# A minibinder interface on a PadR family regulator

A phenylalanine just beyond a short acidic loop is the landmark of this mostly helical site. The target is a PadR family transcriptional regulator from a Micrarchaeota archaeon, and the binder is a 64-residue, three-helix miniprotein. All structures and outcomes here are computed, and none is measured in an assay.

Target sequence: MKEILKLKGGKEHLEKMAKKARTGFETFVLWLFSKRDMHGYELIRILSEEDGFDRAITAAMIYPLLNDMGRRGLLKHKTIPTGKRVKKVYSITPKGIKNLDEAKKRFRQNNLMGNFLREMLK

Starting binder: MKEVFEKAFDLVENGNYEAAAEIIEEEEKKLKGMSPEEKAKLFTFMYSVVFLAKKKEEEEEKKS

Computed backbone of the complex, before any changes:
């Protein structure tokens, strides 16, 4: 097997995984927001408390995703005064709920994901 | 799973993208036997590794 082909396949392989992983991760995030409104920092904290996620989950990764989901109409935010600072609280929209429901249909063998993620929030 | 993705992270940092993809794919093959929690971790880690790879690619393009 040629080294050059392996390197190109590696990047292309990772990009293919990225599309799958983003869809799954975005669905997970939508599900979390279907349970309650959250500040972006709260989302990072919840995710980072899982074993091994403290290095994997960063603001640099999460906020661009939230902003993209906002531009696509899946989330909305409100600015809420909190003492000396203002916070952005994100909420799922009707479009986000529809997207989540459609994702559940596409991943029927993964029906447990929704139920399991609800349990993780306890 | 954490150890696998820490290794994948290091491999991407060193430009070894195919090796990183291979070890992640091997972990993904365990998906059928994974709990829902483990599946969520798998997708989160996969996204994180690919985010790093894209960041590295962007850094290399700036130097070109």

Each mutant is built on, and compared with, the baseline, meaning the best design so far. All mutations are in the binder, and target residues are identified as such.

## The helical face

Y17F/A21D/F51H gives weaker predicted binding, so the starting design remains the baseline. The mutant has no reliable placement on the target. Originally, Y17 and A21 both touch target L14, while F51 rests against target A60 and M61. Polar groups at 21 and 51 may suit these nonpolar partners poorly, but their effects cannot be separated.

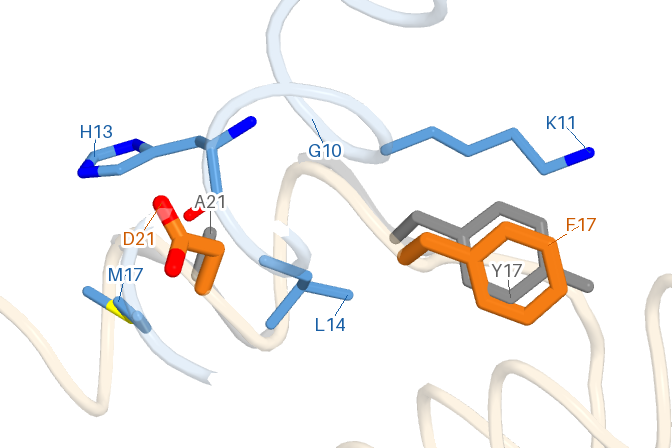
A21D and Y17F overlaid on the earlier pose near target H13, L14 and M17, with old side chains gray, new ones orange and target residues blue. The close-ups each come from a single predicted structure, whose polar contacts are dashed; the discussion ignores those that don't recur across predictions.

With K32P/A40G/S48A, predicted binding is stronger, and this becomes the baseline. S48 hydrogen-bonds to the backbone of target A56; alanine gives up that bond but contacts both A56 and M61 of the target, plausibly a better match for a nonpolar spot. Position 32 makes no lasting contact before or after, and G40 only grazes target F28.

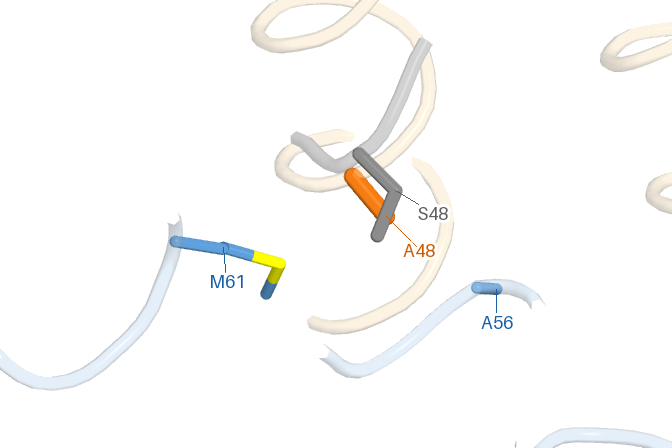
S48A beside target A56 and M61.

F9L/V50L/K54L strengthens predicted binding, and all three mutations are carried forward. L9 adds target F53 to the R55 and A56 contacts of the old phenylalanine. L50 extends valine's reach from target A18 to M17, and L54 lies against target L14 and E15, where lysine had no steady partner. Broader hydrophobic coverage is a likely explanation.

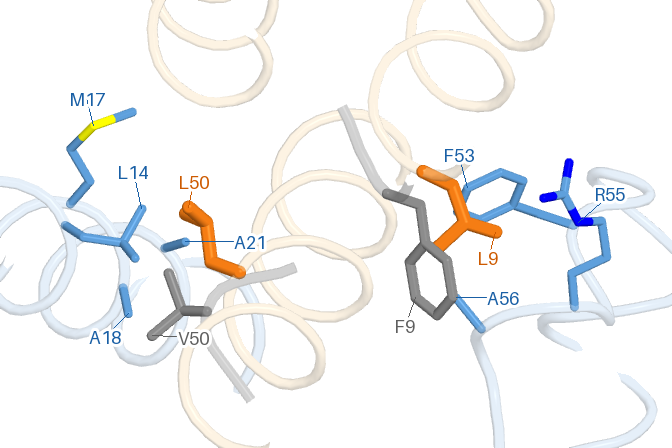
V50L and F9L with target M17, A18, F53, R55 and A56.

## Around target F28 and R55

For E22Q/G40R/K55Y, predicted binding is much weaker, and the baseline stands. No dependable pose emerges. In the baseline, E22 has no steady partner, G40 skims target F28, and K55 skims target A60. A charge beside the F28 ring could be costly, though these marginal contacts do not identify a cause.

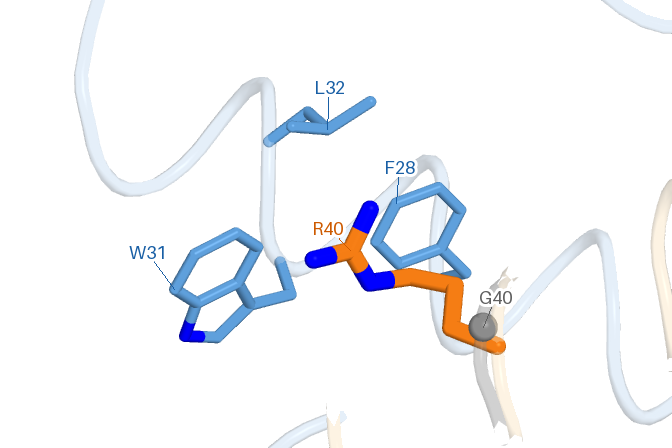
G40R overlaid on the earlier pose near target F28, W31 and L32.

L9Y/G40I/L54E is predicted to bind much more weakly and is set aside. Its position on the target is also uncertain. The mutations replace the leucine touching target F53, R55 and A56, add a branched side chain near target F28, and put a carboxylate where leucine met target L14 and E15. Repulsion from that glutamate is one possible contributor.

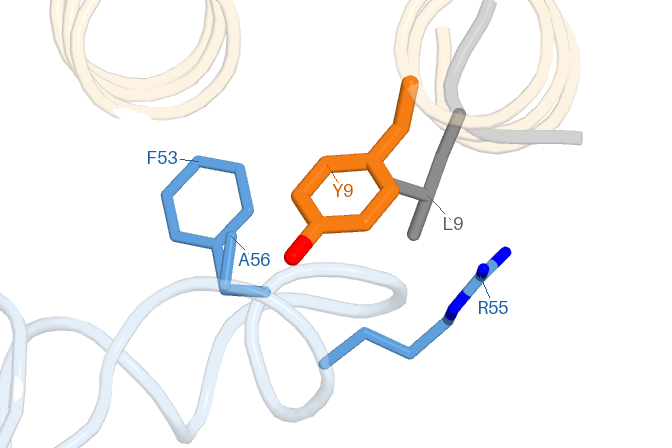
L9Y near target F53, R55 and A56.

L9E/G40M/E57W leaves predicted binding about unchanged, and the baseline is retained. E9 only brushes the patch that leucine covered, and the salt bridge from binder E13 to target R55 disappears. Meanwhile, M40 settles against target F28, and W57 spreads from target K11 to G10 and L14. Gains may offset losses, and position 40 evidently can hold more than glycine.

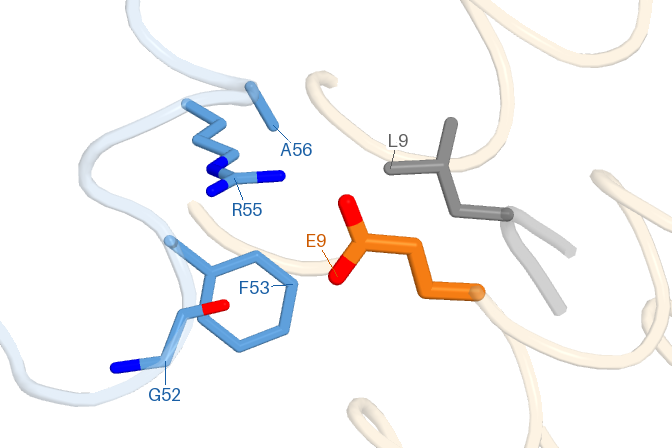
L9E beside target G52, F53, R55 and A56.

## The binder loop and the helix 2 flank

Under G33F/K39Q, predicted binding is stronger, making this the new baseline. Neither original residue has a steady contact. F33 now lightly touches target N111, L117 and R118, while Q39 rests on target F107. The pair probably helps by extending the interface toward the target's C-terminal end.

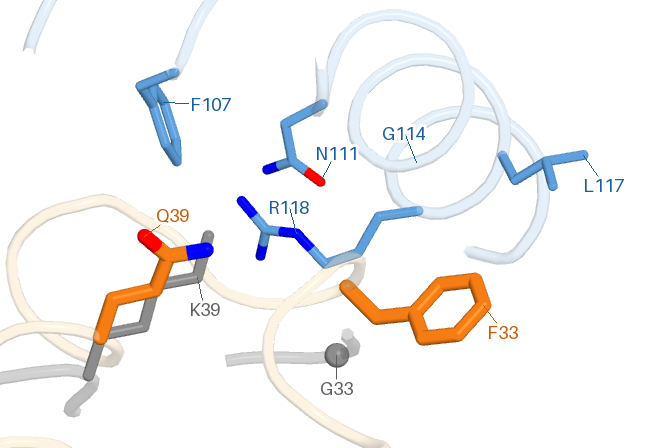
G33F and K39Q with target F107, N111, L117 and R118.

D10E/E37Q/L50R weakens predicted binding greatly and is not kept. The longer E10 loses aspartate's salt bridge to target R55, and Q37 loses a faint contact with target F28. R50 forms a salt bridge with target E15 but leaves target M17, as do binder A21 and E25. The new ion pair apparently cannot make up for these losses.

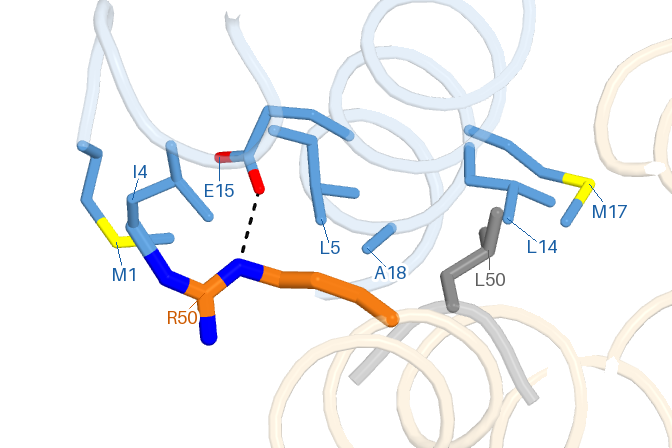
L50R near target L14, E15, M17 and A18.

E25Y/E28Y/P32Q has weaker predicted binding than the baseline, which stays. Y25 trades a hydrogen bond to target H13 and contact with target M17 for contact with target M1. Y28 still lies against target K20 but cannot form glutamate's salt bridge. Q32, like proline, only grazes target N111. The lost polar pairings are a plausible cause.

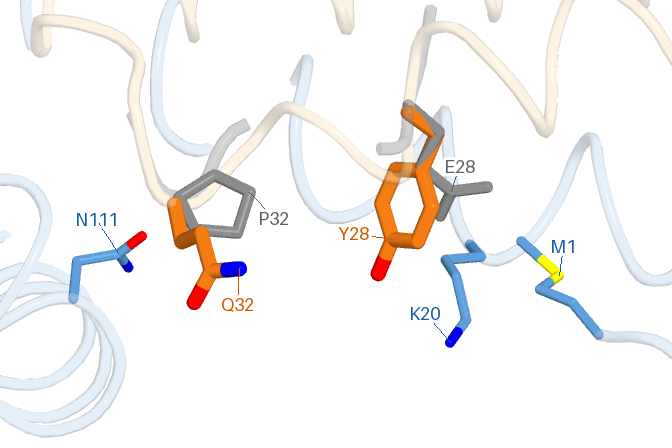
P32Q and E28Y with target M1, K20 and N111.

## Around target M17 and F53

K41R/L50W lowers predicted affinity and is discarded. R41 forms a salt bridge with target E50, where lysine only brushed target F28 and F53. W50 adds target L14 to leucine's M17 and A18 contacts, although binder E28 loses packing against target K20. The mostly added contacts do not explain the result; the bulky indole may fit awkwardly.

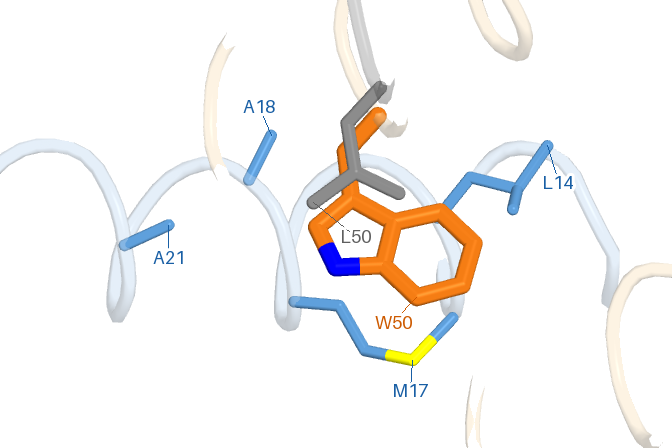
L50W among target L14, M17, A18 and A21.

With F5L/L9I/E25D, predicted binding is weaker, so the baseline holds. L5 keeps the contacts with target G52 and F53, and I9 those with target R55 and A56. The clearest change is at D25, which loses the hydrogen bond to target H13 and most contact with target M17. Aspartate may simply be too short.

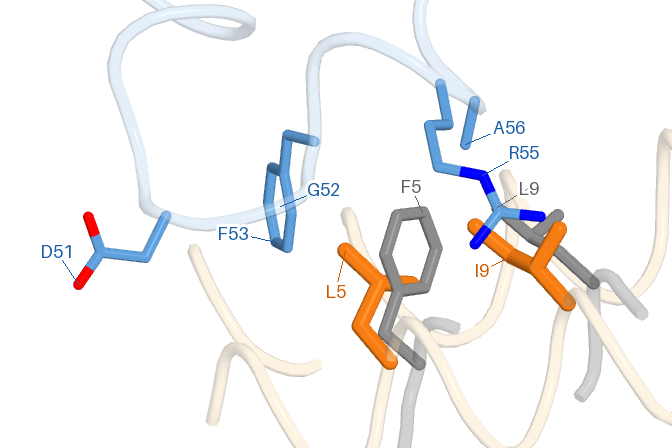
F5L and L9I with target G52, F53, R55 and A56.

E25L/F33L/L50Y yields far weaker predicted binding and is not adopted. L25 cannot hydrogen-bond to target H13, and L33 loses phenylalanine's light contacts around target N111. Y50 adds target A21 to leucine's partners, yet binder I24 and L25 both loosen their hold on target M17. As with tryptophan, a ring at 50 may disturb neighboring packing.

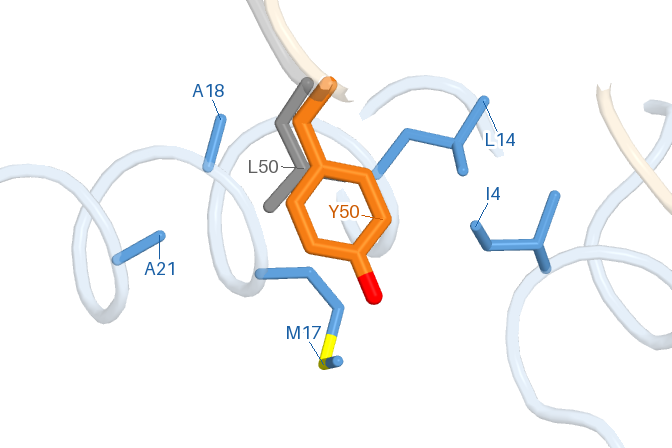
L50Y among target L14, M17, A18 and A21.

## The edges of the interface

For M34Q/P36Y, predicted affinity falls sharply, and the baseline is unchanged. The backbone hydrogen bond from M34 to target N111 fades to a glancing contact. Y36 touches target T27, W31 and L100 as well as F107, proline's partner. Replacing the rigid proline at the start of helix 3 may reshape the adjoining loop, despite the wider contact.

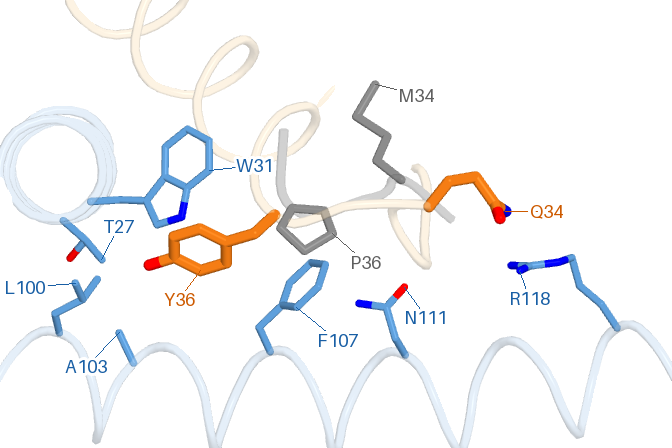
P36Y and M34Q with target T27, W31, L100, F107 and N111.

F5M/D10E/F33S also has much weaker predicted binding and is dropped. M5 keeps target F53 but loses G52, and S33 loses the light contacts of F33. E10 again gives up the salt bridge to target R55, suggesting that side-chain length matters here as well as charge.

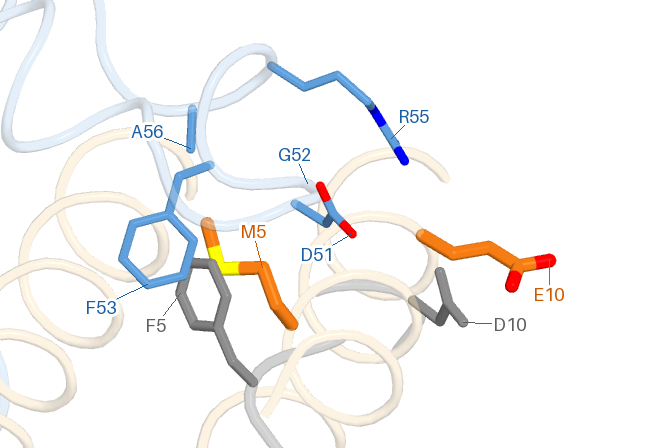
F5M and D10E near target G52, F53, R55 and A56.

Y17M/F43D/L54V makes little difference to predicted binding, and the baseline stays. Each replacement keeps its predecessor's target partners: L14 for M17, G24 and F25 for D43, and L14 and E15 for V54. Contacts elsewhere shift, with binder Y47 reaching target A18 and binder M46 leaving target A21. The tolerated aspartate suggests that position 43 need not be aromatic.

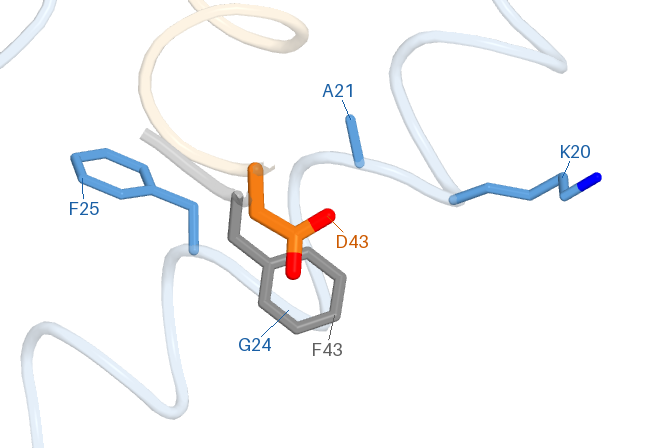
F43D beside target K20, A21, G24 and F25.

F5V/E6N/E57I results in stronger predicted binding and becomes the baseline. N6 hydrogen-bonds to target R55, which glutamate only skimmed. V5 retains target G52 and F53, and I57 retains target K11. The new hydrogen bond is the most visible gain, although no mutant tests it alone.

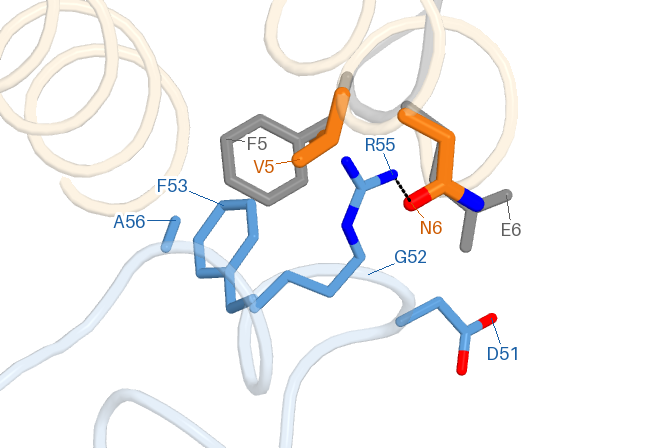
F5V and E6N with target G52, F53 and R55.

## The complete interface

That design is the best overall, with a confidently modelled interface and far stronger predicted binding than the start. It carries F5V/E6N/F9L/K32P/G33F/K39Q/A40G/S48A/V50L/K54L/E57I.

Best binder: MKEVVNKALDLVENGNYEAAAEIIEEEEKKLPFMSPEEQGKLFTFMYAVLFLALKKIEEEEKKS

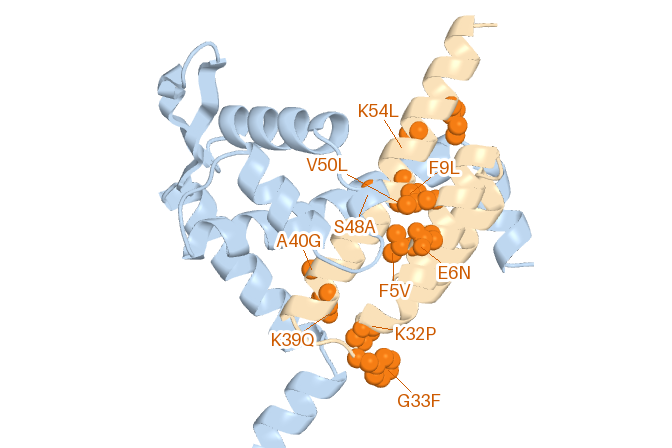
The whole complex, with the target pale blue, the binder pale orange and side chains that differ from the start as orange spheres.

Because every mutant combines mutations, preferences at single positions remain inferences. The predictions favor a largely nonpolar face on binder helix 3. T44, F45, Y47 and F51, which the best design inherits from the start, cover target F25, F53 and M61. Alanine suits position 48 near target A56 and M61, leucine suits 50 against target M17 and A18, and leucine or valine suits 54 beside target L14.

Around this core, the predictions favor polar groups of the right length: N6, D10 and E13 for target R55, E25 for target H13, and E28 for target K20. Binder V5 and L9 supply aliphatic contact along target G52 to A56. Near the target's C-terminal end, the favored arrangement has the P32, F33 and M34 loop against target N111 and L112, with P36 and Q39 on target F107.

The changes to avoid are those that recur in mutants with weaker predicted binding: arginine or an aromatic ring at 50, glutamate at 10, and replacement of E25 or F33. In these models, an extra contact or salt bridge does not by itself make a better design, especially when established pairings are lost.